An antibody Fv against a ParB-like protein from Bradyrhizobium diazoefficiens

This site poses a problem of mixed chemistry. Its strands present threonines, basic side chains and scattered hydrophobic groups, while the adjoining loops carry acids. A binder has to cover nonpolar surface while repaying the polar groups it strips of water.

The target, a ParB-like protein or one domain of it: MAQIGTFTRAEDGSYTGTIKTLLLNIKVRFLPTEPSDNEKAPDLRVMAGNVEIGAAWQRTSKENTVYHSVKLDDPSFPAPIYANLVAVDDGYALVWSR

The starting Fv: VH: EVKLHQSGAELVNPGASVKISCKAPGYSIKGAYIEWVKQRPGHGLEWIGEIEGSTGNTNYNEKFKDKATFTADTSSNTAYMQLSSLTSDDSAVYYCAKDFFGYWGQGTTVTVSS VL: DIELTQSPSSMYASLGERVTITCKASQDISEFFNWFQQKPGKSPKTLIYHTSKLKDGVPSRFSGSGSGQDYSLIISSLEFEDMGIYYCLQEGQYYSTFGGGTKLELK

The two are predicted to dock like this:
């Protein structure tokens, strides 16, 4: 598993940080979505500037910790990127796995 | 509540360098972004740039890329800005701010003797 | 580069008056727009983030709005403690830009 980003959480429930990989170095925000009755609807939209590049869903681990499952999918990506947004120390890490 | 503490005022000669520290006691800089801001007397605020504490990744305002250098020391939980080749135009109050301007330091006055 | 033109540069207002401060960007920007208050001899204090979100502890008489190039800070009913200098800020992909500031003084 590899950390590909570091994020901070604001009071409105949004997250801000940078995704850095070999080919990406972009400032990204995870923005709360409008409330929905659809349980499959994402909890967060993933934005790079004004471009939506993904979505996130709140999950609870077997250890009862809350995290977000993240899918990044943009036409410029060769394949979707799947990662988890998890709390670490005083911030949040975006962790990728194959 | 997050409180940022900056190093004290500096009186320096033209051509010298100065290094300003910024620390958030009780909080790790590894999960943080530190912004640096300049305010000259009678002038507004200017963004100098930012550093991500865990990776050392930086973004500089082009105006300041040859003036300022950011570092972060995770072992001491301290971020630094070094200003080089000082001139009278560098006399200002310098602020650090944490996590995209969510929290501000008290400011550090740098005075370059004429 | 994105420039912010903040207006007015200074103003006088009476207690209880509605005050509006504006920032105009040189091009369309995202809604990641902030407002700060700075009192004499003090650090800036965040009032508004993400265009319209109130920072915790900021009185509800402050509000923010805007989109595209045009952003505003509104004080619905001016109080004595609201005197100071106000700054806008846009947060860009790779850099951030402050407005020139607005000095607000009691009439």
């Amino acid at each position: 598993m590899a950390q590909i980003g570091t994020f901070t959480r604001a009071e409105d429930g949004s997250y801000t940080g940078t995704i850095k990989t070999l080919l990406l170095n972009i400032k990204v925000r995870f923005l709360p979505t409008e409330p929905s009755d659809n349980e499959k609807a994402p909890d967060l939209r993933v934005m790079a500037g004004n471009v939506e590049i993904g979505a996130a869903w709140q999950r609870t681990s077997k250890e009862n910790t809350v995290y977000h499952s993240v899918k990044l999918d943009d036409p410029s990506f060769p394949a979707p990127i799947y990662a988890n947004l998890v709390a670490v120390d005083d911030g949040y890490a975006l962790v990728w796995s194959r | 509540e997050v409180k940022l503490h900056q190093s004290g005022a500096e009186l320096v000669n033209p051509g010298a360098s100065v290094k300003i520290s910024c620390k958030a006691p009780g909080y790790s800089i590894k999960g943080a972004y530190i912004e640096w801001v300049k305010q000259r007397p009678g002038h507004g605020l200017e963004w100098i740039g930012e550093i991500e504490g865990s990776t050392g990744n930086t973004n500089y305002n082009e105006k300041f890329k040859d003036k300022a250098t950011f570092t972060a020391d995770t072992s001491s939980n301290t971020a630094y800005m070094q200003l080089s080749s000082l001139t009278s135009d560098d006399s200002a109050v310098y602020y650090c701010a944490k996590d995209f301007f969510g929290y501000w330091g008290q400011g550090t006055t740098v005075t370059v003797s004429s | 580069d994105i420039e912010l033109t903040q207006s007015p540069s200074s103003m006088y207002a009476s207690l209880g008056e509605r005050v509006t401060i504006t920032c105009k960007a040189s091009q369309d920007i995202s809604e990641f727009f902030n407002w700060f208050q700075q009192k004499p001899g003090k650090s800036p204090k965040t009032l508004i983030y993400h265009t319209s979100k109130l920072k915790d502890g900021v009185p509800s008489r402050f509000s923010g709005s805007g989109s595209g190039q045009d952003y505003s800070l509104i004080i619905s009913s001016l109080e004595f403690e609201d005197m100071g200098i106000y700054y806008c800020l846009q947060e860009g992909q790779y850099y951030s830009t402050f407005g020139g500031g607005t000095k607000l003084e009691l009439k």

All structures and binding effects here are computed predictions, with no laboratory measurement behind them. H: and L: mark the antibody's heavy and light chains, each numbered sequentially, and unprefixed residues belong to the target. Each variant is built on the baseline, the best design so far, and its mutations are kept only if it becomes the new baseline.

L:p.Tyr49Asn changes a framework residue that lies against Asp12 and hydrogen-bonds to its backbone. Against the baseline, it likely loses on binding. L:Asn49 makes no stable target contact, presumably because the short amide cannot span the distance the ring covers.

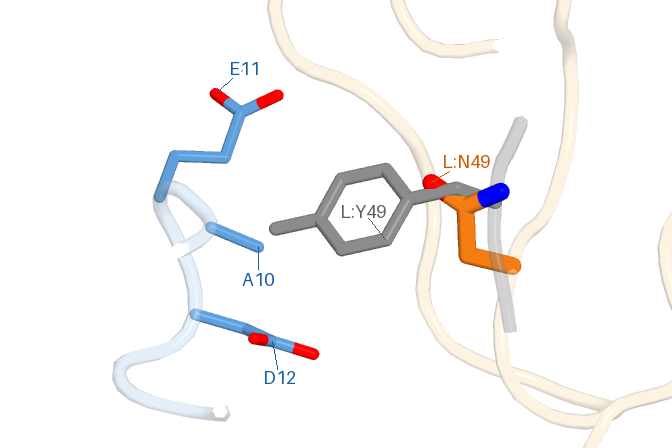
L:p.Tyr49Asn near Ala10, Glu11 and Asp12, with the old side chain gray, the new one orange and target residues blue. These views use one predicted model apiece and draw its polar contacts as dashes; the text counts only contacts that most of the models share.

H:p.Tyr27Phe + L:p.Ile29Val + L:p.Gly92Tyr alters residues that only graze Asp90, Asn50 and Lys27, respectively. The combination is predicted to be strongly unfavorable for binding. No reliable pose emerges, so contacts cannot explain the loss or assign it to one mutation.

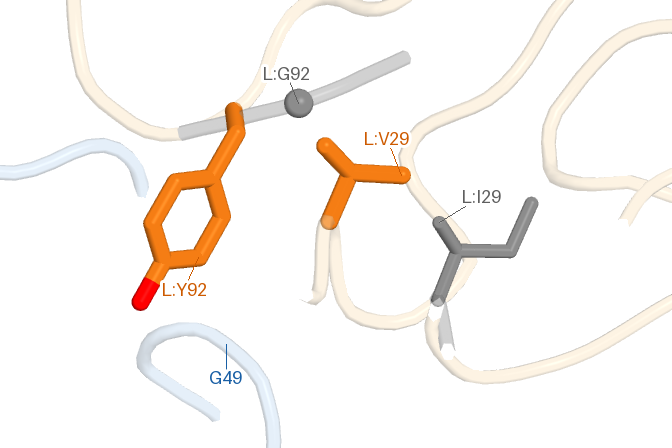
L:p.Gly92Tyr and L:p.Ile29Val, shown with Gly49.

L:p.Phe32Met replaces a CDR-L1 ring resting against Arg29. The predicted outcome is essentially no change in affinity. Methionine keeps that contact, suggesting that it does not require an aromatic ring.

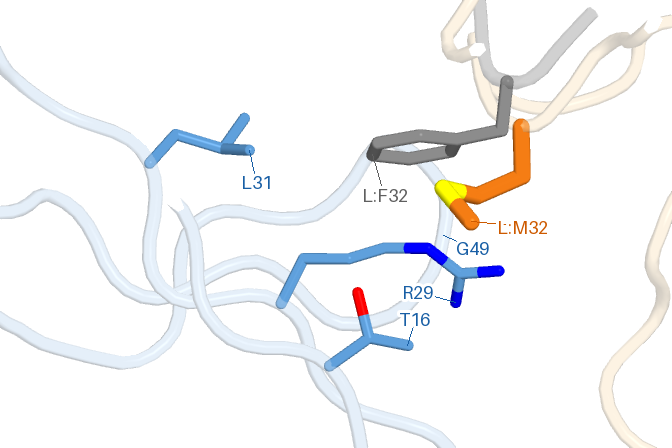
L:p.Phe32Met with Thr16, Arg29, Leu31 and Gly49.

L:p.Tyr94His changes a CDR-L3 residue that brushes Asn25. In the model, this variant seems to bind about as strongly as the baseline. Histidine is equally peripheral. The pose shifts, adding salt bridges to Asp90 and Lys27 but costing H:Tyr33 its hold on Thr6, changes that may cancel.

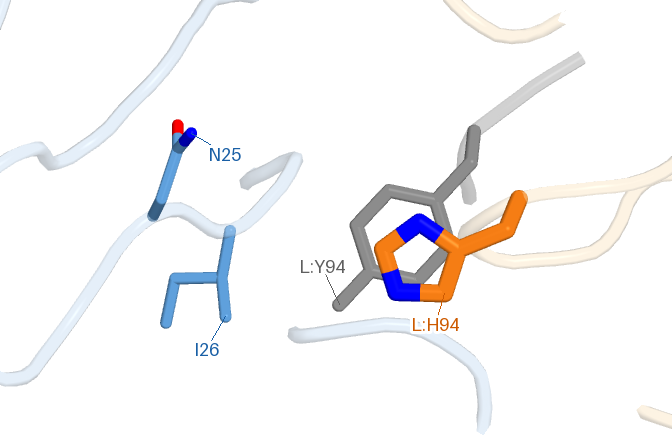
L:p.Tyr94His beside Asn25 and Ile26.

L:p.Asp56Asn concerns a CDR-L2 acid that contacts Glu11 and hydrogen-bonds to it through its own backbone, leaving like charges close together. Against the baseline, it likely wins on binding. The amide keeps those contacts and adds a side-chain hydrogen bond to Glu11, apparently trading repulsion for attraction at little change in size. This variant becomes the baseline.

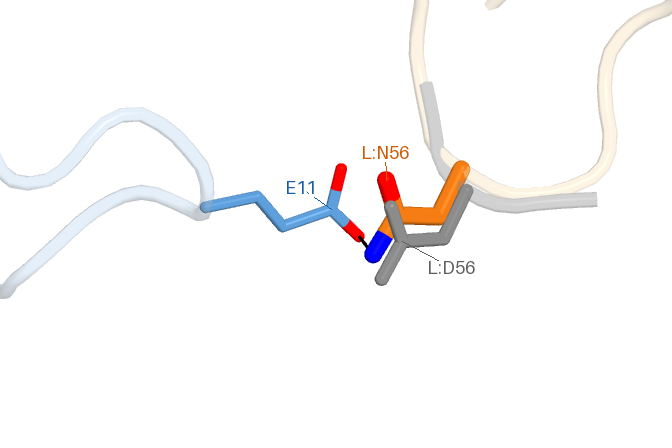
L:p.Asp56Asn beside Glu11.

H:p.Asn57Ser + L:p.Lys55Glu + L:p.Asn56Asp changes a residue skimming Lys20, a lysine salt-bridged to Glu11, and the newly installed amide. The set is predicted to be strongly unfavorable for binding. The pose is too uncertain to read. Two acids beside Glu11 are a plausible cause, though the serine's share is unknown.

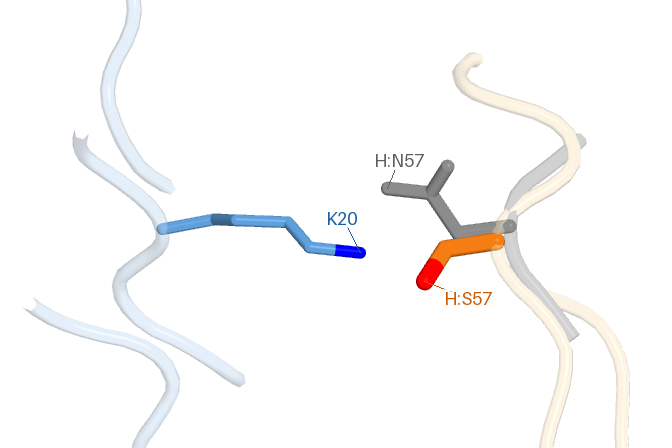
H:p.Asn57Ser near Lys20, with the variant laid onto the earlier design's pose.

H:p.Tyr33Trp enlarges a CDR-H1 residue that covers Thr6 and Gly17 and hydrogen-bonds to the backbones of Thr6 and Thr18. The predicted outcome is a loss of affinity. The indole bonds to Thr18 and the Gly17 backbone and leans on Lys27. In this setting, these contacts seem not to repay the loss of Thr6 and of the L:Lys55 salt bridge to Glu11.

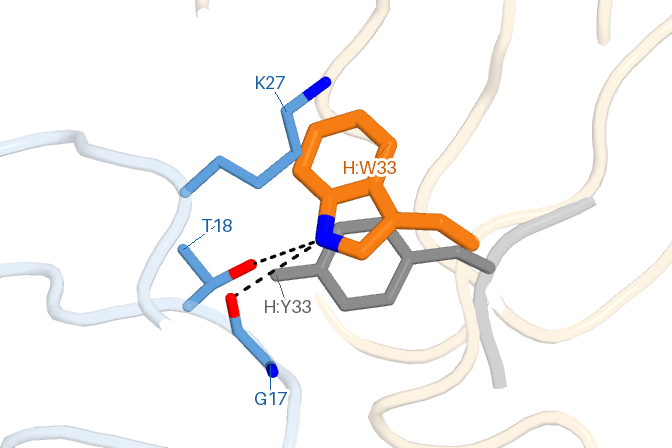
H:p.Tyr33Trp with Gly17, Thr18 and Lys27, the old binder laid onto the new pose.

H:p.Gly31Phe + H:p.Tyr33Trp + L:p.Phe32Gln combines that same tryptophan substitution with changes to the ring on Arg29 and to a CDR-H1 glycine that hardly reaches Phe7, Thr8, Asp90 and Gly91. In the model, this variant seems to bind far more strongly than the baseline. H:Phe31 nestles against Thr6, Phe7, Val88, Asp90, Gly91 and Tyr92. H:Trp33 meets Thr18 and Lys27, while L:Gln32 retains Arg29 and bonds to the Gly49 backbone. The pose shifts, pairing H:Glu52 with Lys20 and giving up bonds from L:Lys55 and L:Asn56 to Glu11. Filling a partly hydrophobic patch is an appealing explanation, but this variant cannot apportion credit. All three mutations enter the baseline.

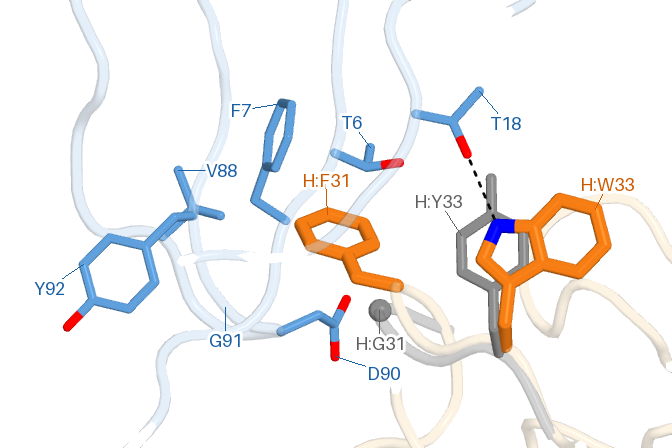
H:p.Gly31Phe and H:p.Tyr33Trp with Thr6, Phe7, Thr18, Val88 and Tyr92, the old binder laid onto the new pose.

H:p.Phe31Gly + H:p.Phe100Trp + L:p.Gln32Phe reverses two of those mutations and enlarges a CDR-H3 ring lying across Thr16, Gly17, Lys27 and Arg29. Against the baseline, it likely loses heavily on binding. In a shifted pose, H:Gly31 leaves the patch nearly bare and H:Trp100 lacks the former Gly17 contact and backbone bond to Arg29. L:Phe32 reaches Leu31 and Met47, apparently too little to compensate.

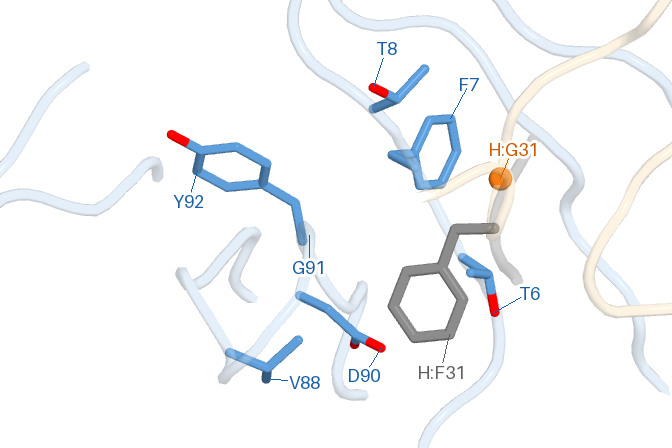
H:p.Phe31Gly among Thr6, Phe7, Val88, Asp90, Gly91 and Tyr92.

H:p.Ser54Gly + H:p.Asn57Glu + L:p.Ser30Asn changes two CDR-H2 residues now without stable target contacts, and a serine that bonds backbone to backbone with Asn50. The set is predicted to be favorable for binding. H:Glu57 forms a salt bridge with Lys20 and a hydrogen bond with Asn25, while H:Gly54 stays clear and L:Asn30 keeps the backbone bond. The new charge pair is the likeliest contributor, though it is not tested alone. All three join the baseline.

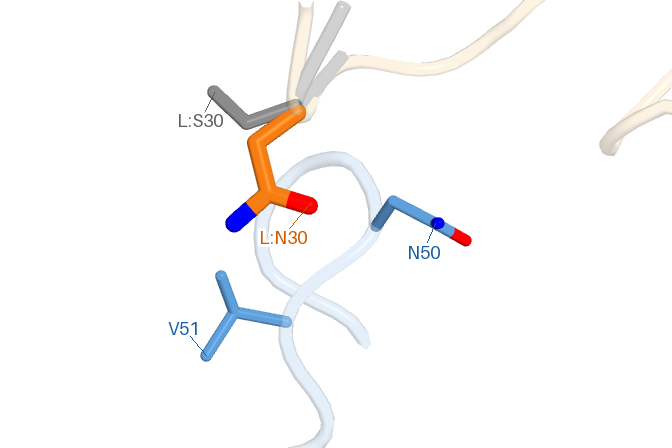
L:p.Ser30Asn beside Asn50 and Val51.

H:p.Phe31Leu replaces only the ring seated in the patch around Phe7, Val88 and Tyr92. The predicted outcome is a loss of affinity. Leucine retains Thr6, Asp90 and Gly91 but misses those three hydrophobic residues, and neighboring contacts with Asp90 lapse. Nonpolar character alone seems insufficient without the ring's reach.

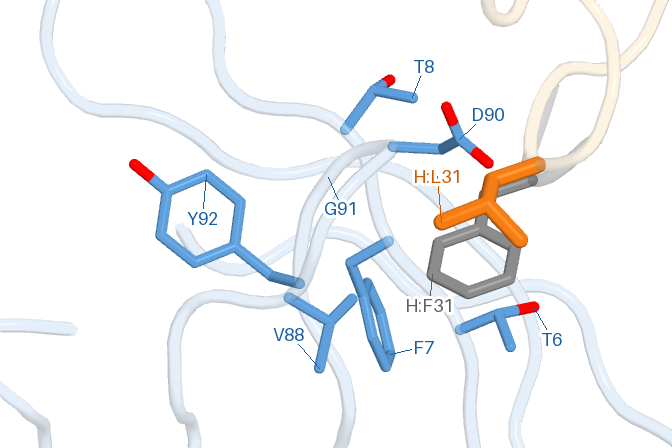
H:p.Phe31Leu among Thr6, Phe7, Val88, Asp90, Gly91 and Tyr92.

H:p.Ser28Glu changes a CDR-H1 serine that touches and hydrogen-bonds to Asp90. In the model, this variant seems to bind less strongly than the baseline. Glutamate loses the bond and sets acid beside acid. H:Lys30 also loses its salt bridge to Asp90, and H:Phe31 its contact with Phe7, so the longer side chain may unsettle the loop.

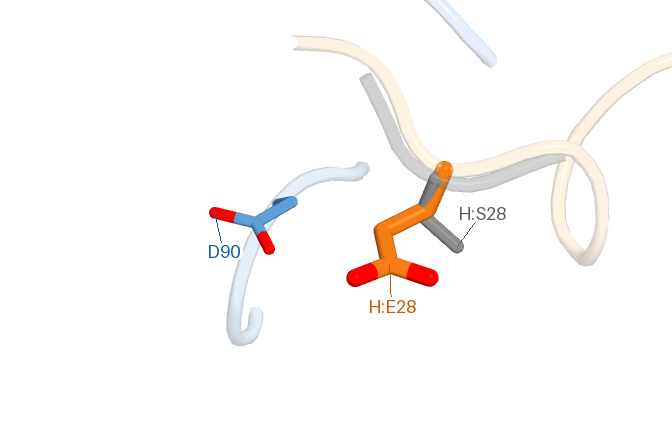
H:p.Ser28Glu beside Asp90.

H:p.Phe31Val + H:p.Glu57Gln + H:p.Tyr103Glu alters the ring in the patch, the acid paired with Lys20, and a CDR-H3 tyrosine hydrogen-bonded to Glu11. Against the baseline, it likely loses by a wide margin. Valine reaches only Thr6, Thr8 and Asp90. Glutamine bonds to Lys20 and Asn25 without the charge pairing, and H:Glu103 disengages. Any may contribute, with the valine echoing the leucine result.

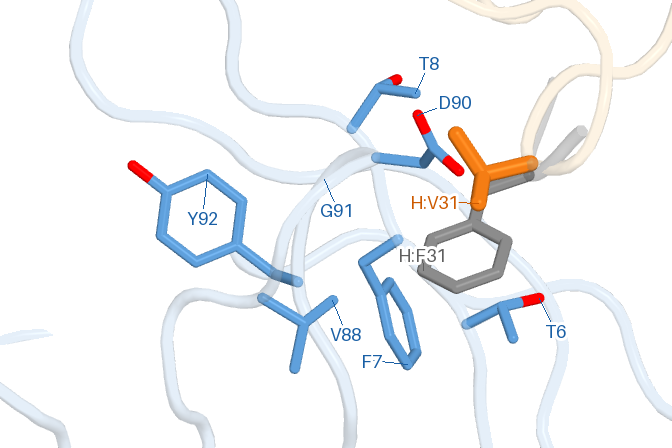
H:p.Phe31Val among Thr6, Phe7, Thr8, Val88, Asp90 and Tyr92.

H:p.Tyr103Phe + L:p.Lys53Asn + L:p.Tyr94Arg changes the same tyrosine, a CDR-L2 lysine touching Leu31 and bonded to the Pro32 backbone, and the ring brushing Asn25. The set is predicted to be neutral for binding. The first two lose their contacts, while L:Arg94 bonds to the Asn25 backbone. Either the lost contacts matter little or the arginine offsets them.

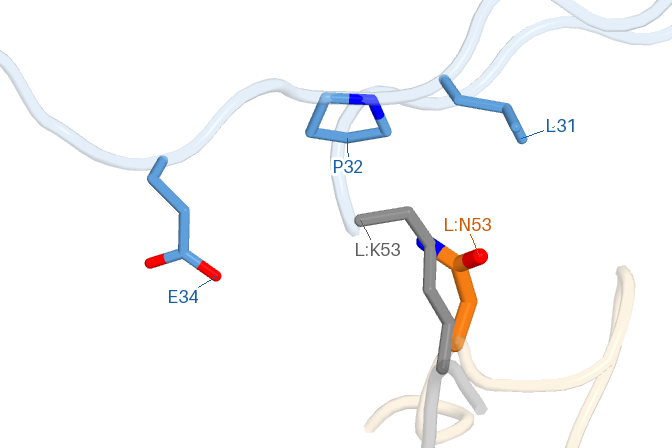
L:p.Lys53Asn near Leu31, Pro32 and Glu34.

L:p.Gln32Asn shortens the amide that contacts Arg29 and bonds to the Gly49 backbone. The predicted outcome is essentially no change in affinity. Asparagine only skims both residues, while L:Glu31 gains a backbone bond to Asn50. As with the earlier methionine, the position appears tolerant.

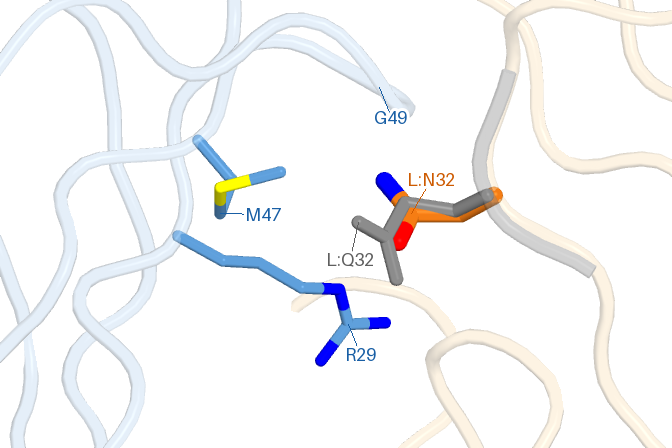
L:p.Gln32Asn with Arg29, Met47 and Gly49.

H:p.Ser28Lys puts a base in place of the serine bonded to Asp90. In the model, this variant seems to bind less strongly than the baseline. Lysine touches Asp90 without forming a salt bridge, and H:Lys30 and H:Phe31 lose the same contacts as with glutamate. Since both charges lose, size and the serine's hydrogen bond probably matter more than sign.

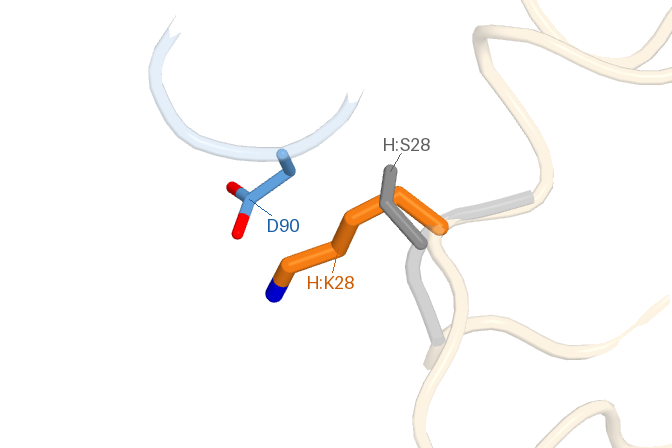
H:p.Ser28Lys beside Asp90.

The best design carries H:p.Gly31Phe + H:p.Tyr33Trp + H:p.Ser54Gly + H:p.Asn57Glu + L:p.Ser30Asn + L:p.Phe32Gln + L:p.Asp56Asn. It is predicted to bind far better than the start, with a confidently modelled interface.

Its sequence: VH: EVKLHQSGAELVNPGASVKISCKAPGYSIKFAWIEWVKQRPGHGLEWIGEIEGGTGETNYNEKFKDKATFTADTSSNTAYMQLSSLTSDDSAVYYCAKDFFGYWGQGTTVTVSS VL: DIELTQSPSSMYASLGERVTITCKASQDINEQFNWFQQKPGKSPKTLIYHTSKLKNGVPSRFSGSGSGQDYSLIISSLEFEDMGIYYCLQEGQYYSTFGGGTKLELK

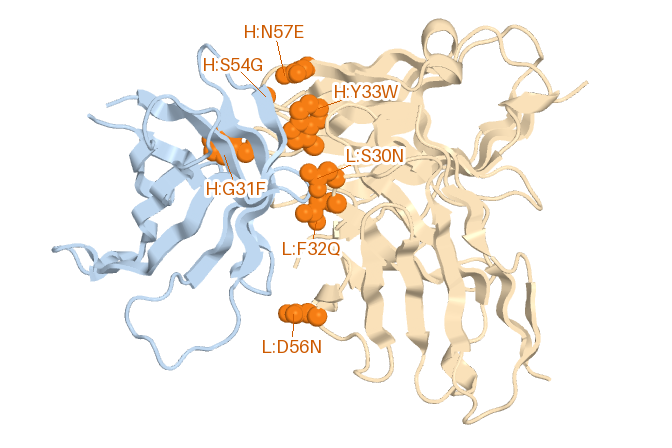
The final complex, with the target pale blue, the binder pale orange and side chains that differ from the start as orange spheres.

The predictions favor a CDR-H1 fitted to the patch around Phe7, Val88 and Tyr92: an aromatic ring at H:Phe31, supported by a small hydrogen-bonding H:Ser28 and a basic H:Lys30 at Asp90. H:Phe100 covers the strands from Thr16 to Arg29, and the long ring of L:Tyr49 is preferred to a short amide. H:Trp33 is carried along without evidence of a benefit of its own.

The modelled interface also answers the target's bases with acids, though these pairs are not tested singly: H:Glu52 and H:Glu57 at Lys20, H:Glu50 at Lys27, and L:Glu91 at Arg29. Near Glu11 and Asp12, the neutral L:Asn56 is favored. Light-chain positions 32 and 94 appear to allow some freedom. The predictions argue against acids facing Glu11 or Asp90, long charged side chains at heavy-chain position 28, and smaller replacements for H:Phe31.